# Mutations in a nanobody designed against an S4 domain protein

The target was the RNA-binding S4 domain-containing protein from Aestuariivirga.

Target sequence: MDKWLVYARFVKHRSTATELVENGLVRLNSQRITKPAHALKPGDILTLNLPREVRVIRVLGEAEKRGPATQAQQLYEDLAPQPSHASAPENLGA

Starting nanobody, numbered sequentially along the chain: QVQLQESGGGLVQPGGSLRLSCAASGSISSFDDLGWYRQDPGKGRELVALIRSSGSTKYAGSVKGRFTISRDNAKNTVYLEMSSLKPEDTAVYYCNAVRRLSEYTYTQFWGQGTQVTVSS

Predicted complex (target, then binder):
């Protein structure tokens, strides 16, 4: 897990990823985990309590290194915000 | 509690077609995304296809142009139409559903899997 967080560019350094996990700031499939080496699989859902935001993401793939941002974005997808049950129609012309 | 049950797997020749179904015991209209994953023995699980509540889709590169994911909210069913099947497509196929409940919480369900075998 800790390496994956670096490769997906959620954190810059592995030590930061290790600290995030050990401090209980990561949930895997709704369960708080504290083991930085915990395995991830495509389809797993992570909740990341980052300093400025909370991210809920789906793991899509694995990596062997920290690549460019475009490659990092292939490793995950943000879960869509729950659709608003808004009472108003869309104002956009499309 | 939503239960997912896959069906439609089986043995098929290379170049053949199959349609997988994933029947849900509850409504699928509220899920943020629905998807198919596959796993061979001794290999990691991989994404096959996703369909989002918006209707947009995503496919693994290895299946793009050959597989089509769809959903029928009235029947609470997700489909994977597979064509031009190859031996490499042999795997157990799993249905997955995810609904985000709040900023920090979600529900996730997996099916039991259905075997697809592509062999001459």
């Amino acid at each position: 897990m800790d390496k994956w967080l670096v490769y997906a560019r959620f954190v810059k350094h592995r030590s930061t990823a290790t600290e995030l996990v050990e401090n209980g700031l990561v949930r895997l499939n709704s369960q708080r985990i504290t083991k930085p080496a915990h395995a991830l699989k495509p389809g797993d859902i992570l909740t990341l309590n980052l300093p400025r935001e909370v991210r809920v993401i789906r793991v899509l793939g694995e990596a062997e290194k920290r690549g460019p941002a475009t490659q990092a974005q292939q490793l995950y997808e943000d879960l869509a915000p729950q659709p608003s049950h808004a009472s108003a129609p869309e104002n956009l012309g499309a | 509690q939503v239960q997912l049950q896959e069906s439609g797997g089986g043995l098929v020749q290379p170049g053949g077609s199959l349609r997988l179904s994933c029947a849900a015991s509850g409504s699928i209209s509220s899920f943020d995304d629905l998807g198919w994953y596959r796993q061979d023995p001794g290999k990691g699980r991989e994404l096959v296809a996703l369909i989002r509540s918006s209707g947009s889709t995503k496919y693994a590169g290895s299946v793009k142009g050959r597989f089509t994911i769809s959903r029928d909210n009235a029947k609470n069913t997700v489909y994977l139409e597979m064509s031009s099947l190859k031996p490499e497509d042999t795997a157990v196929y799993y249905c997955n559903a995810v609904r985000r409940l709040s900023e920090y919480t979600y529900t996730q369900f997996w099916g039991q899997g259905t075997q697809v075998t592509v062999s001459s």

All structures and outcomes here came from computed predictions of the interface, not from measurements.

Mutant 1. Following Asn96→Lys/Tyr104→Arg/Tyr106→Leu, the nanobody was predicted to bind far more weakly than the starting design, which served as the first template. In CDR3, Asn96 had hydrogen-bonded to target Arg58, Tyr104 had rested on target Val54, and Tyr106 had lain against target Asn29, Ser30, Ile45 and Val56. The mutant could not be placed reliably, and the loss could not be assigned to one mutation.

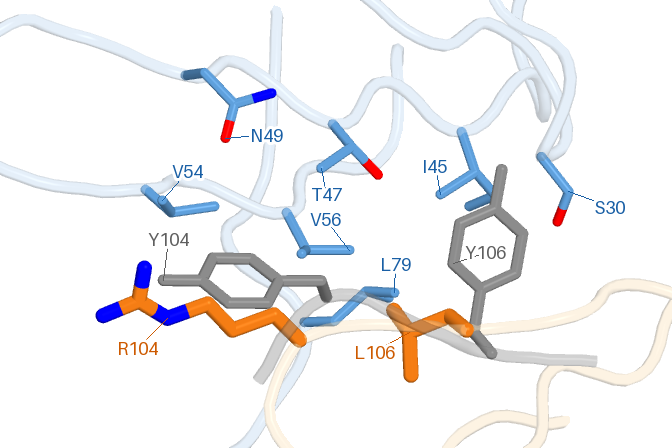
Tyr106→Leu and Tyr104→Arg overlaid on the template pose near target Ile45, Val54 and Val56, with old side chains gray, new ones orange and target residues blue. Only one of the repeated predictions is pictured each time, with dashes for its possible hydrogen bonds; the text counts only contacts that most of the models share.

Mutant 2. The binder with Leu50→Tyr/Leu101→Phe underperformed the template in the prediction. In CDR2, Leu50 had leaned on target Arg58, whereas Tyr50 met target Leu60 and hydrogen-bonded to target Glu77. Binder Asn96 lost its bond to target Arg58. Position 101 made no lasting contact in either form, which cast suspicion on the tyrosine without isolating it.

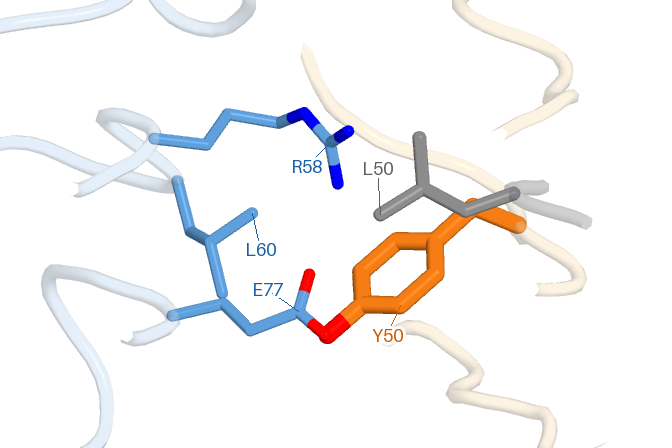
Leu50→Tyr beside target Arg58, Leu60 and Glu77.

Mutant 3. Under Asp33→Tyr/Tyr106→Arg, the modelled interface became far weaker, with no dependable binding geometry. The pair removed a salt bridge from CDR1 Asp33 to target Arg58 and put a charge where the Tyr106 ring had covered the nonpolar target residues Ile45 and Val56. Either could have been costly.

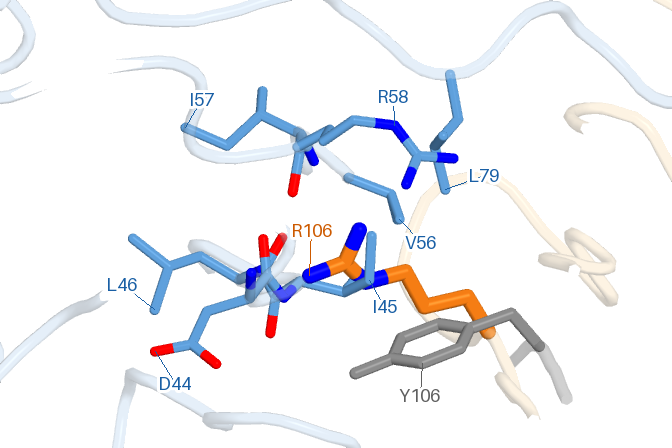
Tyr106→Arg overlaid on the template pose near target Ile45, Val56 and Arg58.

Mutant 4. Asp32→Val/Lys58→Leu/Arg100→Leu was expected to leave the binder about as able to bind as before, and was not carried forward. Binder Leu58 touched target Leu60 as the lysine had, position 100 moved from target Val56 to Leu79, and Val32 only grazed target Leu79. None of the three charges seemed essential in this template.

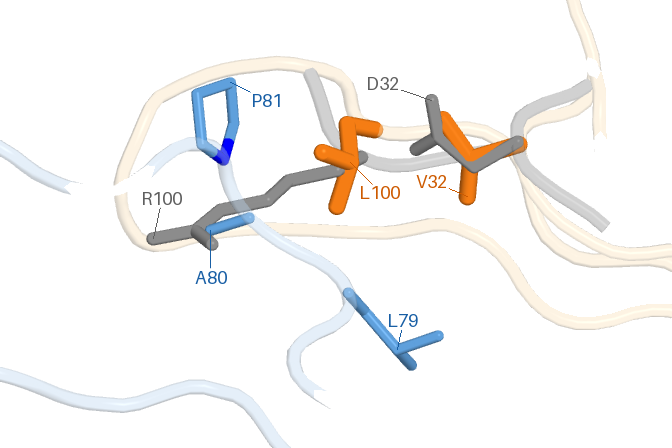
Arg100→Leu and Asp32→Val near target Leu79, Ala80 and Pro81, with the template overlaid on the mutant's pose.

Mutant 5. Following Tyr106→Asp, predicted binding was far weaker, and no convincing complex emerged. The tyrosine had covered target Ile45 and Val56 and hydrogen-bonded to the target backbone at Asn29, Ser30 and Ile45. This single mutation showed that position 106 mattered in itself, probably because a short carboxylate cannot replace a broad ring and is costly to bury against nonpolar side chains.

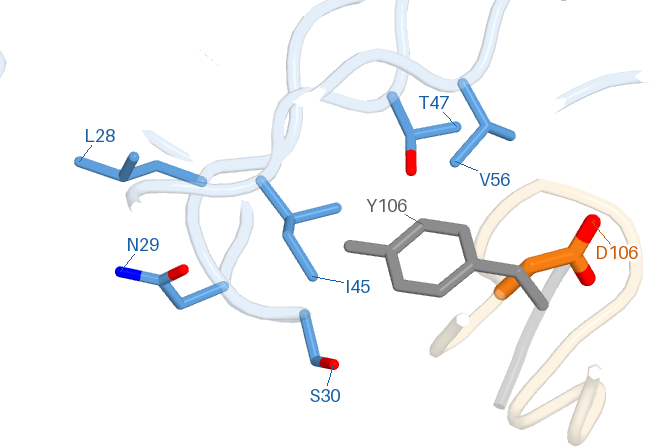
Tyr106→Asp among target Asn29, Ser30, Ile45 and Val56.

Mutant 6. The binder with Asp33→Glu/Leu50→Ile/Asn96→Phe fell far short of the template in predicted binding. All three original residues had met target Arg58, through a salt bridge, side-chain packing and a hydrogen bond respectively. Reshaping them together may have left that arginine poorly accommodated, but there was no trustworthy pose to confirm it.

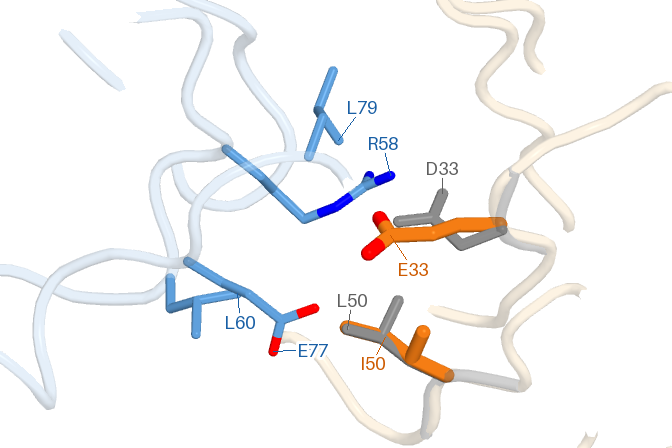
Asp33→Glu and Leu50→Ile overlaid on the template pose near target Arg58, Leu60 and Glu77.

Mutant 7. Under Asp33→Leu/Ser102→Gly, the computed interface became stronger, and this mutant became the template. Asp33 had paired with target Arg58 but also sat near the like charge of target Glu77. Leu33 nestled against both and against target Leu79, while binder Lys58 gained a salt bridge to target Glu77. Less repulsion and more nonpolar contact plausibly outweighed the lost ion pair. Gly102 made no persistent contact, though an effect on CDR3 shape could not be excluded.

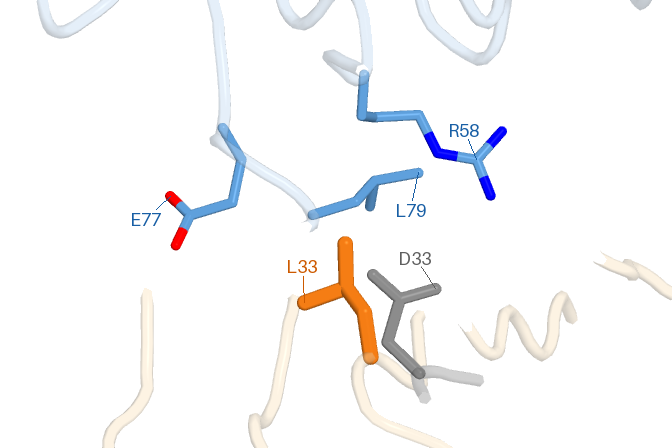
Asp33→Leu beside target Arg58, Glu77 and Leu79.

Mutant 8. Leu50→Asn/Arg100→Pro was predicted to leave the binder less able to bind. Asn50 traded packing against target Leu60 and Glu77 for a hydrogen bond to the latter, and Pro100 gave up the arginine's contacts with target Val56, Leu79 and Ala80. The salt bridge from binder Lys58 also disappeared. The new bond apparently did not repay these losses.

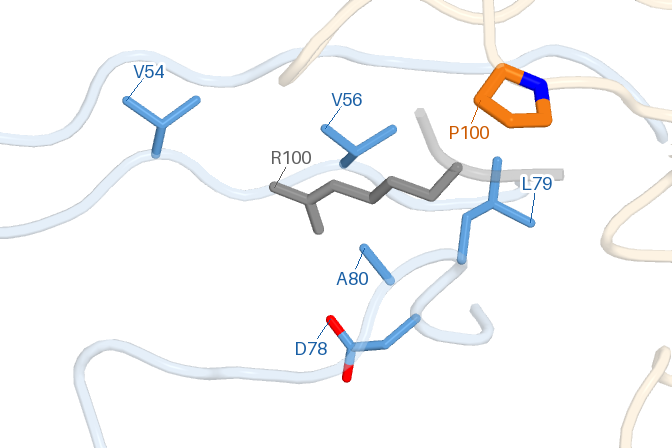
Arg100→Pro near target Val56, Leu79 and Ala80.

Mutant 9. Following Arg100→Thr/Tyr106→Leu, the binder was computed to bind far more weakly, and its placement was uncertain. Both original CDR3 residues had covered target Val56, with Tyr106 also touching target Ile45 and hydrogen-bonding to target Ser30. Together with mutant 1, this suggested that hydrophobicity alone was insufficient at position 106, although leucine was not tested there by itself.

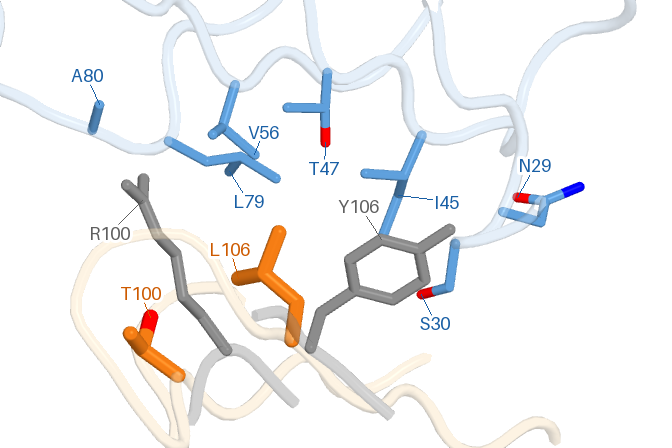
Tyr106→Leu and Arg100→Thr near target Ser30, Ile45, Val56 and Leu79.

Mutant 10. The binder with Asp32→Arg was predicted to outbind the template and replaced it. Asp32 in CDR1 had made no stable contact, whereas the longer arginine reached target Leu79, presumably offering its aliphatic stem to the leucine. Elsewhere, binder Gln108 regained a hydrogen bond to target Asn29 and binder Lys58 lost its salt bridge, so the benefit may not have been purely local.

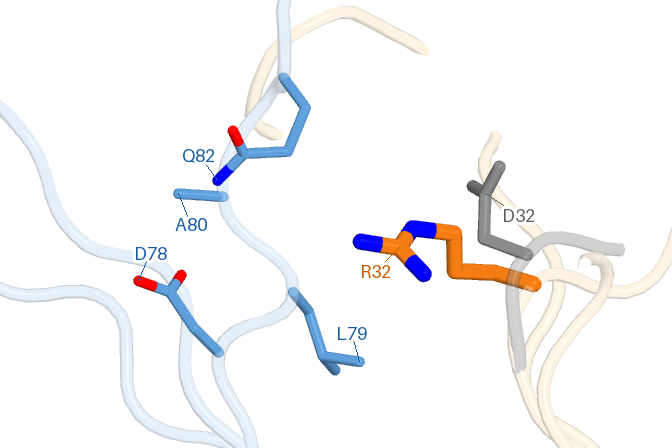
Asp32→Arg beside target Asp78, Leu79 and Ala80.

Mutant 11. Under Arg52→Phe, the predicted interface became far weaker. Arg52 in CDR2 had both lain against target Glu77 and formed a salt bridge with it. Phenylalanine kept the contact but could not pair with the charge, the likely cause of the drop. Binder Arg32 also left target Leu79, and a restored bridge from binder Lys58 to target Glu77 did not compensate.

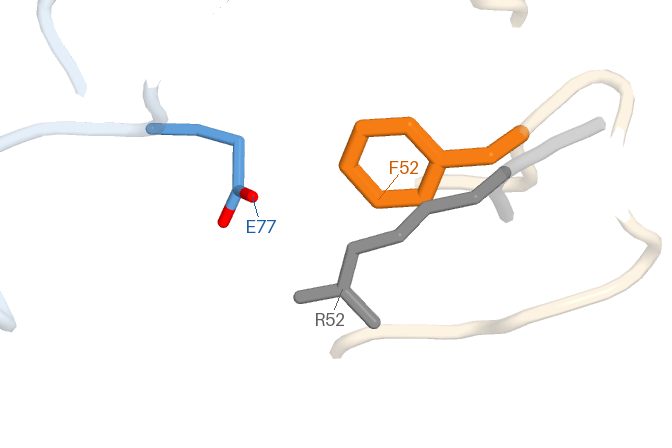
Arg52→Phe next to target Glu77.

Mutant 12. Leu50→Pro was expected to leave the binder far less able to bind, and it gave no credible pose. Leu50 had rested against target Leu60. Proline has less reach and lacks a backbone amide hydrogen, so it may have both removed that contact and distorted the strand leading to binder Arg52.

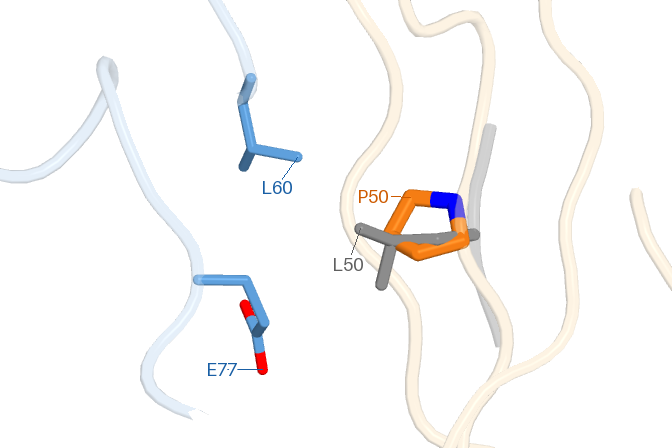
Leu50→Pro overlaid on the template pose near target Leu60 and Glu77.

Mutant 13. Following Leu33→Phe/Arg52→His, modelled binding was far weaker, without a well-defined complex. Leu33 had fitted against target Arg58, Glu77 and Leu79, where a rigid ring might have been too bulky. Histidine, shorter than arginine and mostly neutral, was unlikely to preserve the salt bridge to target Glu77. Given mutant 11, that alone could have explained the result.

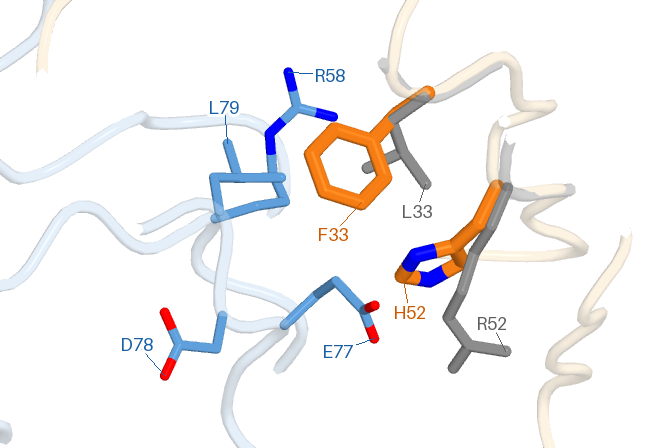
Leu33→Phe and Arg52→His overlaid on the template pose near target Arg58, Glu77 and Leu79.

Mutant 14. The binder with Tyr104→His/Tyr106→Asn greatly underperformed the template in the prediction and could not be positioned with confidence. Tyr104 had covered target Val54 and Val56, while Tyr106 in this template lay on target Val56 and Leu79 and hydrogen-bonded to the latter's backbone. Smaller, more polar side chains probably suited this hydrophobic patch poorly.

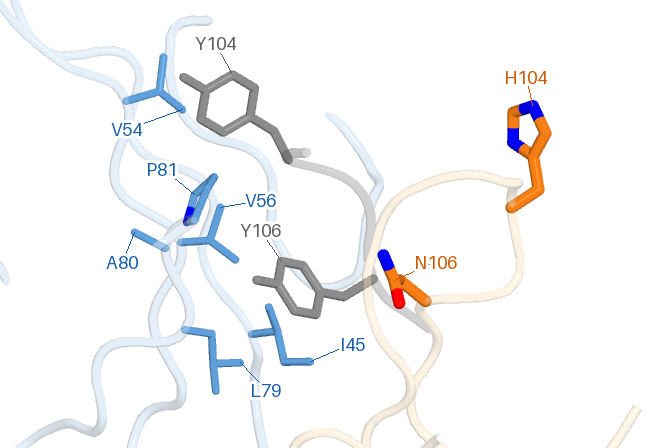
Tyr106→Asn and Tyr104→His overlaid on the template pose near target Val54, Val56 and Leu79.

Mutant 15. Under Lys58→Arg/Tyr104→Leu, the modelled interface became stronger, and both mutations entered the template. Binder Lys58 had touched target Leu60 and hydrogen-bonded to target Gln74. The arginine kept the leucine contact, bonded to the target backbone at Gln73, Gln74 and Tyr76, and formed a salt bridge with target Glu77. Leu104 still covered target Val54 and Val56. The guanidinium group's multiple hydrogen-bond donors offered the likelier explanation, although the mutations were not separated.

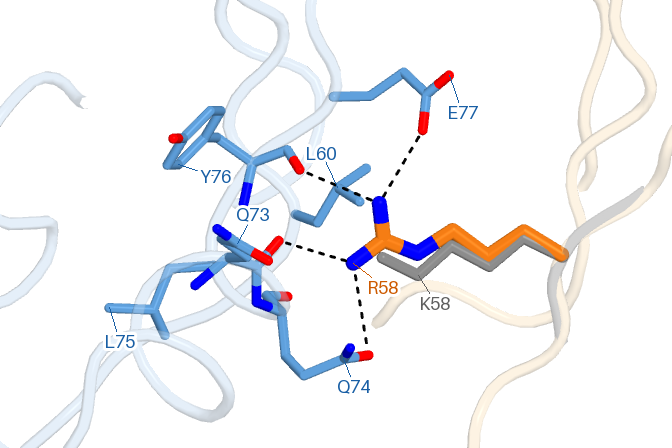
Binder Lys58→Arg among target Leu60, Gln73, Gln74, Tyr76 and Glu77.

Mutant 16. Leu50→Phe/Arg99→Leu/Tyr106→Phe was predicted to leave the binder better able to bind, and it became the template. Phe50 met target Leu60 and Glu77 as leucine had, and position 99 had no consistent target partner before or after. Phe106 stayed on target Val56, Leu79 and Ala80 without the tyrosine's hydrogen bond, so the hydroxyl appeared dispensable. The contacts did not explain the gain or identify its source.

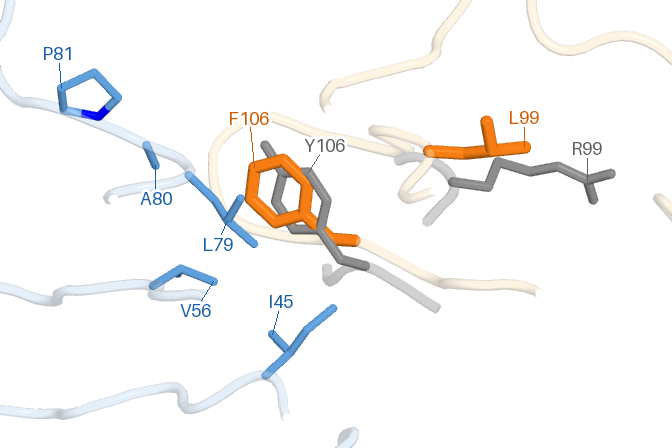
Tyr106→Phe and Arg99→Leu, shown with target Val56, Leu79 and Ala80.

Mutant 17. Following Arg32→Ile/Arg58→Ile, the binder was predicted to bind far more weakly. Ile32 still touched target Leu79 but lost the hydrogen bonds to the target backbone at Asp78 and Leu79. Binder Ile58 only brushed target Glu77, losing the salt bridge, the backbone bonds to target Gln73 and Tyr76, and the contact with target Leu60. Isoleucine seemingly lacked the reach and donors needed at one or both sites.

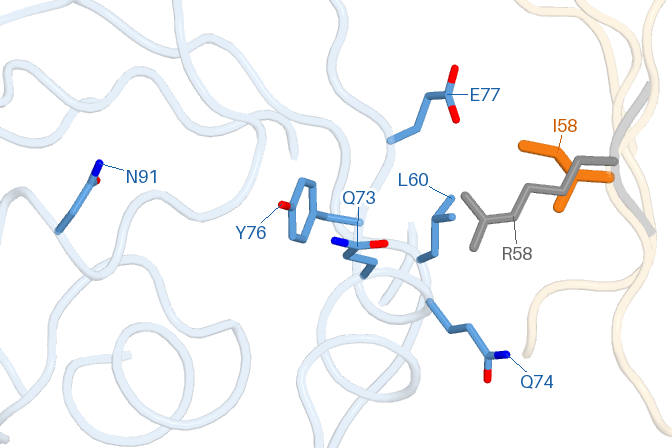
Binder Arg58→Ile near target Leu60, Gln73, Tyr76 and Glu77.

The best design overall was mutant 16, whose confidently modelled interface was predicted to be far stronger than the starting one. It carried Asp32→Arg/Asp33→Leu/Leu50→Phe/Lys58→Arg/Arg99→Leu/Ser102→Gly/Tyr104→Leu/Tyr106→Phe.

Final sequence: QVQLQESGGGLVQPGGSLRLSCAASGSISSFRLLGWYRQDPGKGRELVAFIRSSGSTRYAGSVKGRFTISRDNAKNTVYLEMSSLKPEDTAVYYCNAVLRLGELTFTQFWGQGTQVTVSS

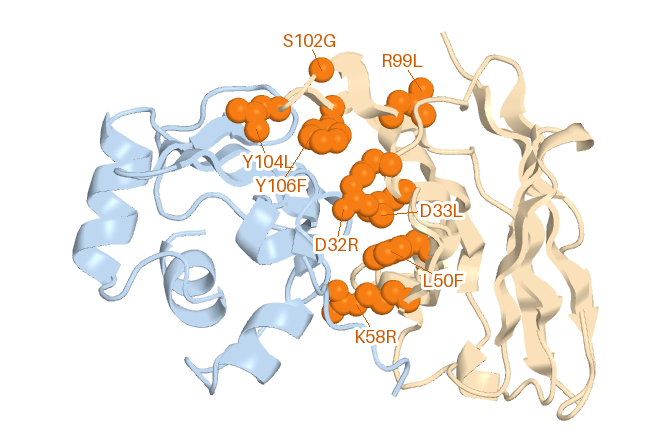
The final complex, with the target pale blue, the binder pale orange and side chains that differ from the start as orange spheres.

The predictions favored a binder that met target Glu77 with positive charge and covered the neighbouring nonpolar surfaces. Arginines at binder positions 52 and 58 paired with that glutamate, and those at 58 and 32 hydrogen-bonded to the target backbone. Leucine at 33, phenylalanine at 50 and leucine at 104 supplied packing, while position 106 favored an aromatic ring over target Val56 and Leu79. Among unchanged binder residues, Tyr37, Asn96 and Gln108 hydrogen-bonded to target Arg58, and Leu47, Val98 and Trp110 rested on target Leu60, Ile45 and Gly43 respectively.

The clearest things to avoid, each isolated by a single mutation, were aspartate at binder position 106, phenylalanine in place of Arg52, and proline at 50. Less directly, the predictions also disfavored other nonaromatic residues at 106, acidic or aromatic residues at 33, polar residues at 50, larger replacements for Asn96, and exchanging both Arg32 and binder Arg58 for isoleucine.